Side-chain changes in a nanobody designed against a PhoU domain protein

The starting design is a nanobody modelled against a helical surface of a PhoU domain-containing protein from Chloroflexota. Nothing here was measured in a laboratory: the structures are computed, and each effect is judged from the predicted interface. Residues are numbered sequentially along each chain, not by an antibody scheme.

Target: MSEIALLRQQIEFELVAMRRGLTGLASGRARHDFIHASMSRIGTCQDHLAHHLGDNTATMMVCQIYIDTMEQVLPQE

Starting nanobody: DVQLQASGGGSVQAGGSLRLSCVASQNIFDFPVLGWYRQVPGSQRERVALITNSGAAYAGSVEGRFTISRDNAKNSIYLQMNNLKPEDSAVYYCRAFRWGSYWGQGTQVTVSS

Predicted structure:
């Protein structure tokens, strides 16, 4: 698996975990703070992607993974 | 829940400029991703520009000509469109992403040769 593919997979994993954690939060402020903290942790992976792909492509990729992940309905257990 | 109001469209000759605005009903610093999309009749909406706290990204067809920006104090995002081409003619939509996404109403941009 390429380094780019591993970085994408790591970002996807972090965003899925973030979305699952959000399902347990009741307040919009708590959700907001949680999202921003999680995106900061993803930023390191984004910086590595930008080294390989350039800033524009890396930013677009992370944004699209965010969008795809947050628009999916997560199972409720 | 979140309302977005897009404006600033109009008619312009090729090579011209327009600035689109989108005002949100809630604080936009709460949205990790904000963006502009466009749609030509008969096609799907396509991504034009996205912005985060870390930076902006653009579709290849508009890179170097369009600039997305935001003003948190005014709860607004903008799209500065320079060197417009007839192929940029479309309905432009703003979109905001938090733990779901919200669309603005479209604003028409028409670029004539």
């Amino acid at each position: 698996m390429s380094e780019i593919a591993l970085l994408r997979q790591q970002i996807e994993f972090e965003l899925v975990a973030m979305r699952r954690g959000l399902t347990g939060l009741a307040s919009g402020r708590a959700r907001h703070d949680f999202i921003h903290a999680s995106m900061s942790r993803i930023g390191t992976c984004q910086d590595h992607l930008a080294h390989h792909l350039g800033d524009n492509t890396a930013t677009m990729m992370v944004c699209q993974i965010y969008i795809d992940t947050m628009e999916q309905v997560l199972p409720q257990e | 829940d979140v309302q977005l109001q897009a404006s600033g469209g109009g008619s312009v000759q090729a090579g011209g400029s327009l600035r689109l605005s989108c005002v949100a009903s809630q604080n936009i610093f709460d949205f990790p991703v904000l963006g502009w999309y466009r749609q030509v009749p008969g096609s799907q909406r396509e991504r034009v520009a996205l912005i985060t706290n870390s930076g902006a990204a653009y579709a290849g067809s508009v890179e170097g000509r369009f600039t997305i920006s935001r003003d948190n104090a005014k709860n607004s995002i903008y799209l500065q469109m320079n060197n417009l081409k007839p192929e940029d003619s479309a309905v432009y939509y703003c979109r905001a992403f938090r733990w779901g996404s919200y669309w603005g109403q479209g604003t028409q941009v028409t670029v004539s040769s």

In CDR1, Phe29 and Asp30 meet target His32, while Pro32 and Val33 lie against target Met39, Cys63 and Tyr66. In CDR2, Leu50 and Ala57 cover target Asn56, Thr59, Met60 and Cys63, and framework Arg47 hydrogen-bonds to target Gln64. CDR3 rests Phe97 on target Tyr66 and Ile67, and Arg95 and Ser101 make polar contacts with target Glu71. Each mutant is built from the running best and compared with it, and all replacements are in the nanobody.

The first mutant is V33I/Y58L. Val33 sits against target Cys63 and Tyr66, and Tyr58 makes a backbone hydrogen bond to target Asn56. The pair is predicted to improve binding and becomes the running best. Both new residues keep the old partners. Isoleucine may fill the hydrophobic site more fully, but the credit cannot be divided.

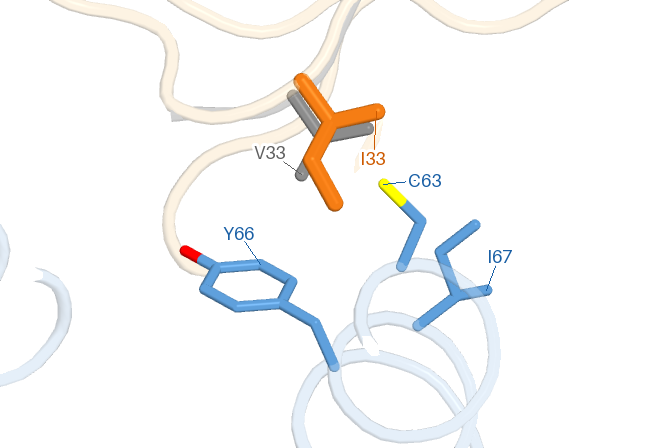
V33I beside target Cys63, Tyr66 and Ile67, with the old side chain gray, the new one orange and target residues blue. Only one of the repeated predictions is pictured each time, with dashes for its possible hydrogen bonds; the text goes by what most predictions agree on, which may be fewer bonds.

N53L/L58Y alters two CDR2 residues: Asn53, which grazes target His36, and Leu58, whose backbone bonds to target Asn56. This mutant is predicted to bind worse. Leu53 finds no steady partner, Tyr58 keeps the backbone bond, and peripheral contacts with target Arg31, His32 and His36 lapse. Either replacement could be responsible.

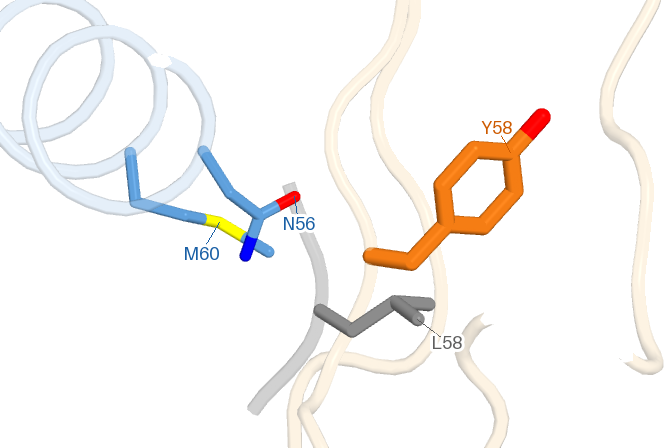
L58Y with target Asn56 and Met60.

In CDR3, F97A/R98L replaces the ring lying on target Ile67 and an arginine that touches target His32 and bonds through its backbone to target Tyr66. The calculation disfavors the pair. Leu98 preserves the backbone bond, but Ala97 only brushes Tyr66. Lost hydrophobic surface is a plausible cause, although the arginine may also matter.

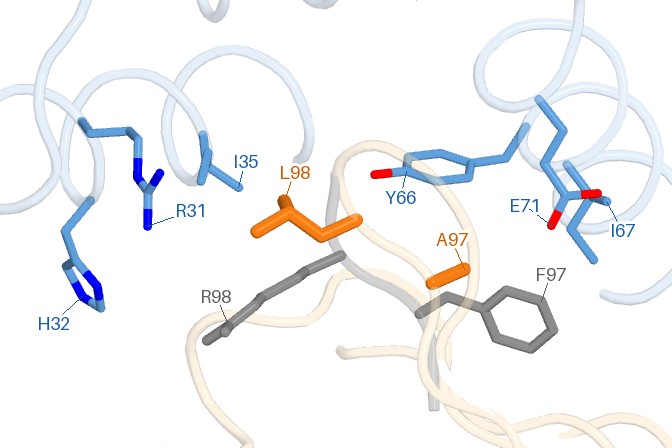
F97A/R98L with target Arg31, His32, Ile35, Tyr66, Ile67 and Glu71.

A57I/A59V enlarges two CDR2 alanines. Ala57 nestles against target Asn56, Thr59 and Met60, while Ala59 hardly reaches Met60. The mutant is much less likely to bind, by the model, which cannot place it with confidence. Crowding at the closely packed position 57 is the likelier explanation, since a branched side chain needs more room than a methyl group.

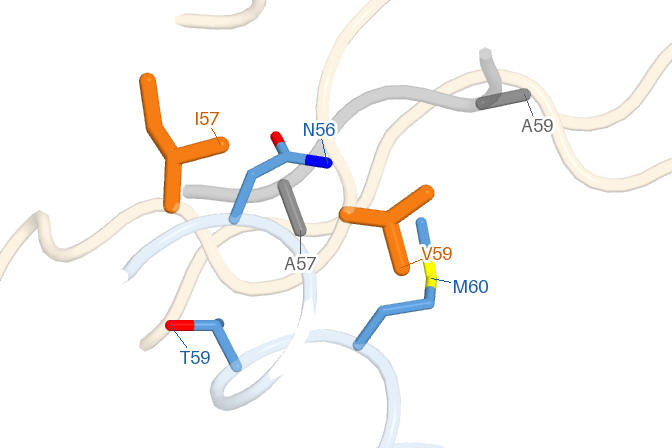
A57I/A59V laid onto the earlier design's pose, with target Asn56, Thr59 and Met60.

I33V/F97G shortens the residue against target Cys63 and Tyr66 and removes the ring from target Ile67. It is predicted to impair binding severely. Val33 keeps its partners, but Gly97 makes only glancing contact with Tyr66. Both replacements withdraw nonpolar bulk from the same target helix, and glycine may also loosen CDR3.

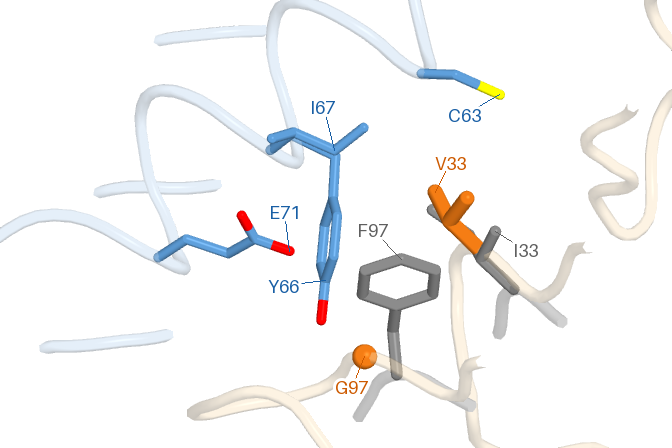
I33V/F97G with target Cys63, Tyr66, Ile67 and Glu71.

F29Y/A59L changes Phe29, now resting on target His36, and Ala59, at the fringe of target Met60. The pair is predicted to be harmless, and the running best stands. Tyr29 stays on His36 and adds a backbone hydrogen bond, while Leu59 has no steady contact. This tolerance at position 59 strengthens the suspicion that A57I caused the earlier loss.

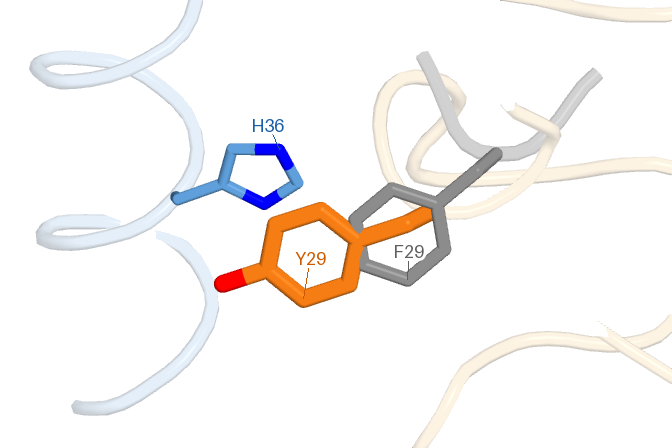
F29Y with target His36.

In A56L/F97V, the outgoing alanine skims target Asn56 and Thr59, and the phenylalanine lies on target Ile67. Predicted binding is about the same, so neither replacement is kept. The nanobody takes a different pose, with Leu56 on target Gln46 and Val62, and Val97 on target Met70. These contacts may compensate for the missing ring, so the result says little about valine in the original pose.

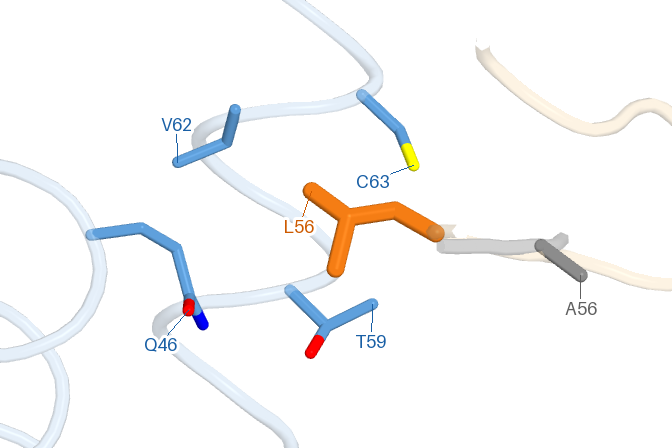
A56L, with the old binder laid onto the new pose, near target Gln46, Thr59, Val62 and Cys63.

T52N/S54R changes two CDR2 residues with little part in the interface: Thr52 just reaches target Cys63, and Ser54 has no steady partner. The mutant is predicted to bind better and becomes the running best. Asn52 packs against Cys63 and hydrogen-bonds to target Gln46. Arg54 stretches along a target helix, lying on Gln46, bonding to the Gly43 backbone and forming a salt bridge with Asp47. The pair probably helps by engaging a polar patch that was largely unused.

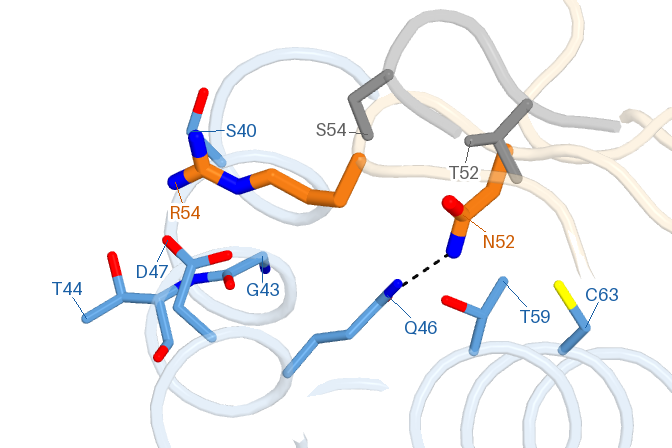
T52N/S54R with target Gly43, Gln46, Asp47 and Cys63.

In CDR1, F29S/P32I replaces Phe29, which by now has no steady contact, and Pro32, which touches target Ile35, Met39 and Tyr66. The calculation is indifferent, and the pair is set aside. Ser29 also stays clear of the target, and Ile32 keeps Met39 and Tyr66. Phe97 gains target Tyr66 and Met70 while Asp30 loses target His32, changes that may cancel.

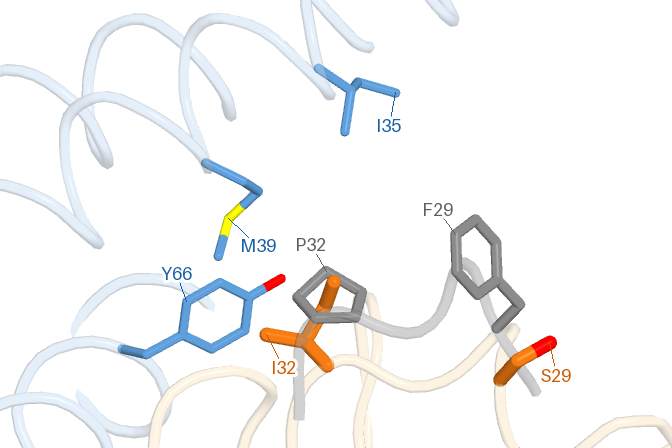
F29S/P32I with target Ile35, Met39 and Tyr66.

I28L/P32I combines the same replacement of the proline with one at Ile28, which lies off the interface. It is predicted to be harmless but brings no gain. Leu28 makes no steady contact, and Ile32 again meets target Met39 and Tyr66. Position 32 appears to accept either proline or isoleucine.

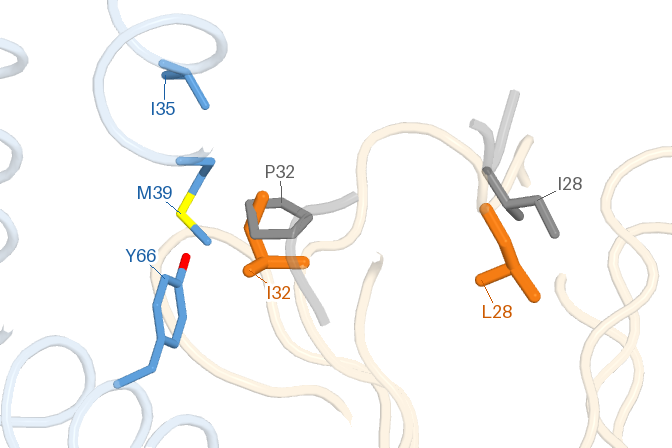
I28L/P32I with target Ile35, Met39 and Tyr66.

N52T/A57I changes the asparagine bonded to target Gln46 and the alanine fitted against target Asn56, Thr59 and Met60. This mutant is predicted to bind far worse. Thr52 loses the hydrogen bond, Ile57 loses Asn56, and Arg47 no longer rests on Met60. Both mutants carrying Ile57 have fared very poorly, consistent with a tight space, though the missing bond may add to the cost here.

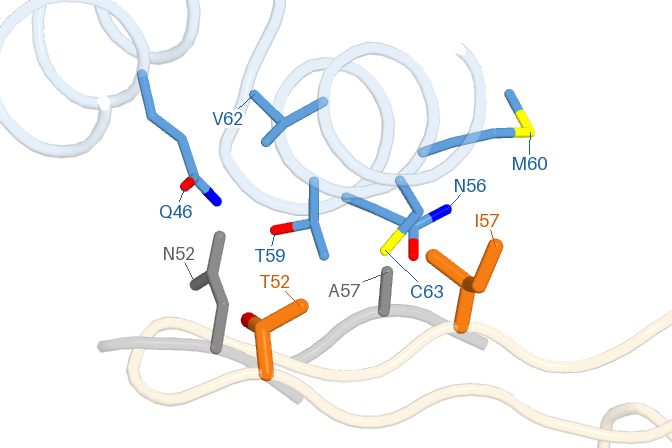
N52T/A57I with target Gln46, Asn56, Thr59, Met60 and Cys63.

I28L/L34V/R95F alters two CDR1 residues without steady target contacts, together with the arginine that forms a salt bridge to target Glu71. Predicted binding hardly changes, and the running best is retained. Leu28 and Val34 remain off the interface, while Phe95 settles on target Ile67. Nonpolar packing seems able to stand in for the charge pair.

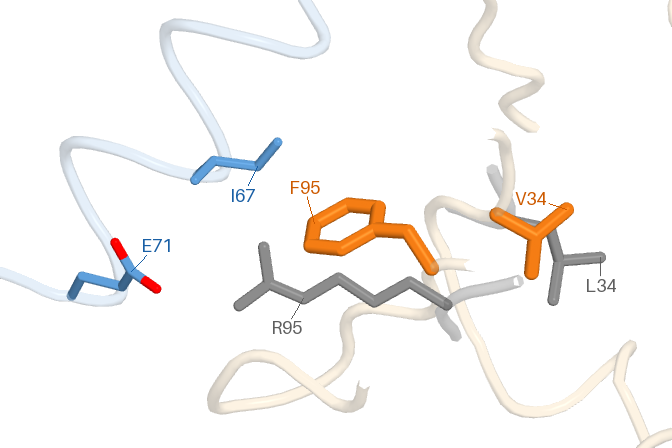
L34V/R95F with target Ile67 and Glu71.

P32I/N52I replaces the proline on target Ile35, Met39 and Tyr66 and the asparagine between target Gln46 and Cys63. The mutant is less likely to bind, by the model. Ile32 keeps Met39 and Tyr66, and Ile52 keeps Cys63, but its side chain cannot hydrogen-bond to Gln46. Since P32I was tolerated twice, losing the amide at position 52 is the probable cause.

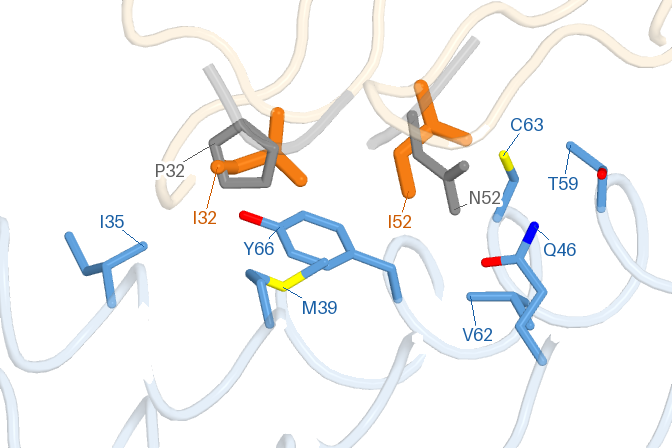
P32I/N52I with target Ile35, Met39, Gln46, Cys63 and Tyr66.

I33L/G55Y changes the isoleucine against target Cys63 and Tyr66 and a CDR2 glycine that lightly touches target Gln46 and Thr59. The calculation strongly disfavors it. Leu33 adds target Ile67, and Tyr55 lies on Gln46 and Thr59 and bonds to target Asp47. Arg54, however, loses its bond to target Gly43 and its packing on Gln46. Tyrosine may displace its neighbor, or leucine may have the wrong shape; new contacts alone do not ensure a better fit.

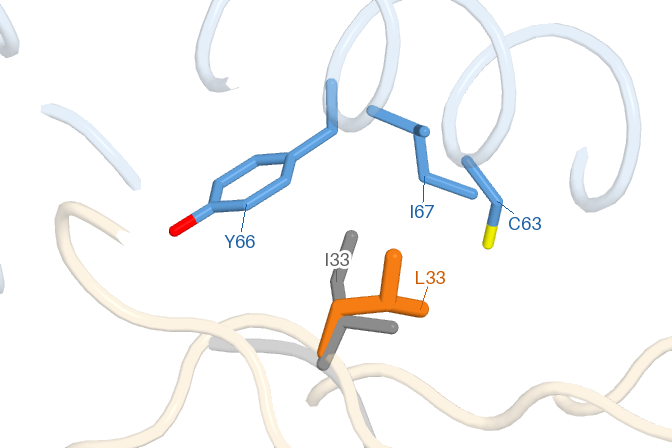
I33L with target Cys63, Tyr66 and Ile67.

F29S/P32I/R95F replaces the unengaged Phe29, the proline on target Ile35, Met39 and Tyr66, and the arginine paired with target Glu71. The combination is predicted to improve binding and becomes the running best. Ser29 remains free and Ile32 retains Tyr66, while Phe95 and Ile33 both reach target Ile67 and Phe97 regains Tyr66. F29S/P32I alone was neutral, so R95F makes the difference in this background, perhaps by completing a hydrophobic cluster. It gave no gain alongside I28L/L34V, so its benefit seems to depend on context.

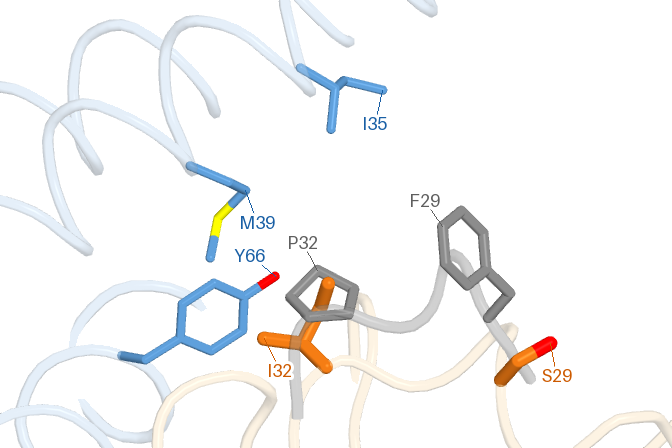
F29S/P32I with target Ile35, Met39 and Tyr66.

G55F/L58M changes the glycine near target Gln46 and Thr59 and the leucine whose backbone bonds to target Asn56. It is predicted to be harmless, and the running best is unchanged. Phe55 lies along target Asp55, Asn56 and Thr59, Met58 keeps the backbone bond, and Arg54 bonds to target Gly43. A ring can apparently fit at position 55, perhaps provided it leaves Arg54 undisturbed.

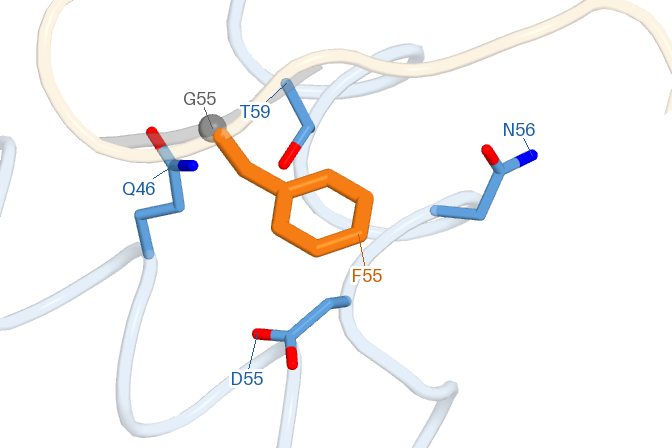
G55F with target Gln46, Asp55, Asn56 and Thr59.

I32F/A56D/R98M involves all three loops. Ile32 rests on target Tyr66, Ala56 skims target Asn56 and Thr59, and the Arg98 backbone bonds to Tyr66. The mutant is predicted to bind much worse. The pose shifts: Phe32 reaches target Met39 and Val62 as well as Tyr66, and Asp56 bonds to target Gln46, but Met98 loses the backbone bond, and Arg47 and Leu50 leave target Met60. The new contacts seem to come at the expense of established ones, though no single replacement can be blamed.

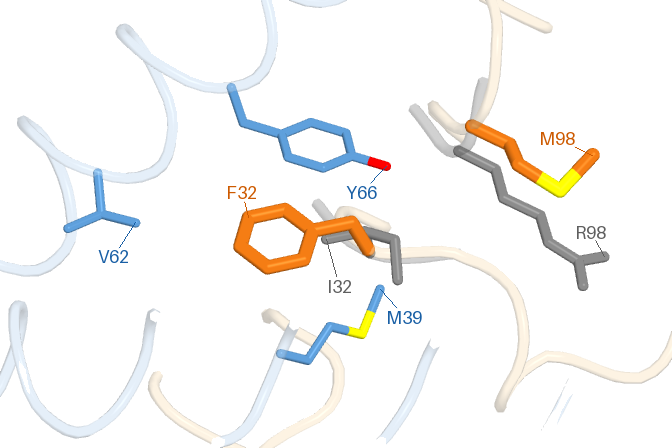
I32F/R98M with target Met39, Val62 and Tyr66.

I33L/L58R changes the isoleucine now seated on target Cys63, Tyr66 and Ile67, and the leucine with its backbone bond to target Asn56. It is predicted to be very harmful. Both new residues keep the same partners, and only the packing of framework Glu63 on Asn56 is lost, so the contacts do not explain so large an effect. Leu33 has appeared in two strongly disfavored mutants, which hints that branching matters there, but the new charge at position 58 cannot be excluded.

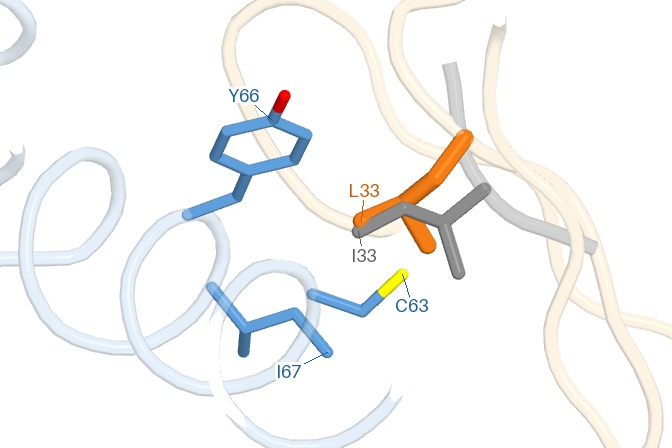
I33L with target Cys63, Tyr66 and Ile67.

G55W/S101K enlarges the glycine beside target Gln46 and Thr59 and a CDR3 serine that now only grazes target Glu71. The mutant is far less likely to bind, by the model. Trp55 rests on Thr59 and Lys101 forms a salt bridge with Glu71, but Asn52 loses its bond to Gln46, and Arg54 comes away from target Gly43 and Gln46. As with tyrosine, and unlike phenylalanine, the ring at position 55 may disrupt the polar contacts of CDR2, although the lysine's effect is not isolated.

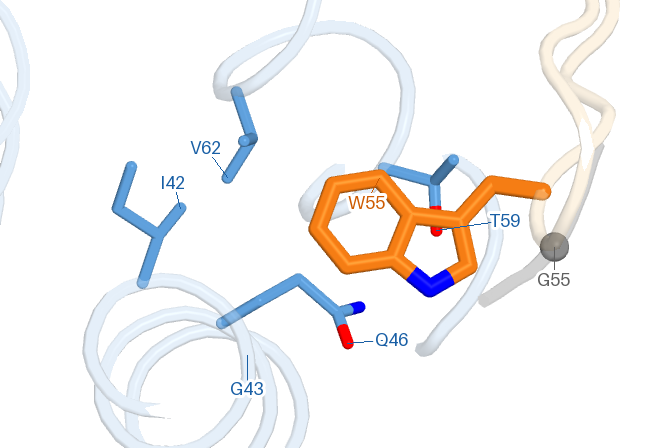
G55W with target Ile42, Gly43, Gln46, Thr59 and Val62.

The best design overall carries F29S/P32I/V33I/T52N/S54R/Y58L/R95F. It is predicted to bind far better than the starting nanobody, and its interface is modelled with confidence.

Final nanobody: DVQLQASGGGSVQAGGSLRLSCVASQNISDFIILGWYRQVPGSQRERVALINNRGAALAGSVEGRFTISRDNAKNSIYLQMNNLKPEDSAVYYCFAFRWGSYWGQGTQVTVSS

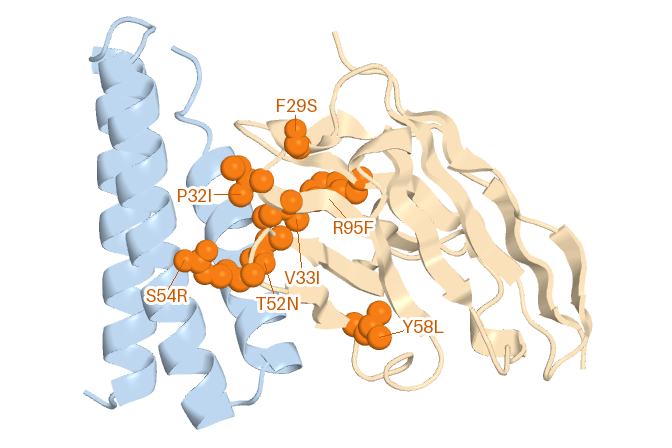
The final complex, with the target pale blue, the nanobody pale orange and the side chains that differ from the start shown as orange spheres.

The predictions favor a binder that covers the target's Cys63, Tyr66, Ile67 and Met70 with well-fitted hydrophobic side chains. In this nanobody that means isoleucine at position 33 and phenylalanine at 95 and 97, flanked by Ile32 and by Trp99, which reaches target Leu22, Ile35 and Met70. A salt bridge to target Glu71 appears dispensable. Beside target Gln46, the predictions favor polar groups: Asn52 for its hydrogen bond, and Arg54, which in the final model lies on target Gly43 and Gln46 without the earlier salt bridge to target Asp47. The surface at target Asn56, Thr59 and Met60 seems to need a small residue such as Ala57, with Leu50 and Arg47 packing on Met60. The backbones of nanobody residues 58 and 98 supply hydrogen bonds to target Asn56 and Tyr66.

The changes to avoid, each tested only alongside other replacements, are isoleucine at position 57, leucine at 33, alanine or glycine at 97, loss of the amide at 52, and tyrosine or tryptophan at 55. Across these mutants, the calculation tends to favor added contacts only when the hydrophobic cluster and the polar contacts of CDR2 stay in place.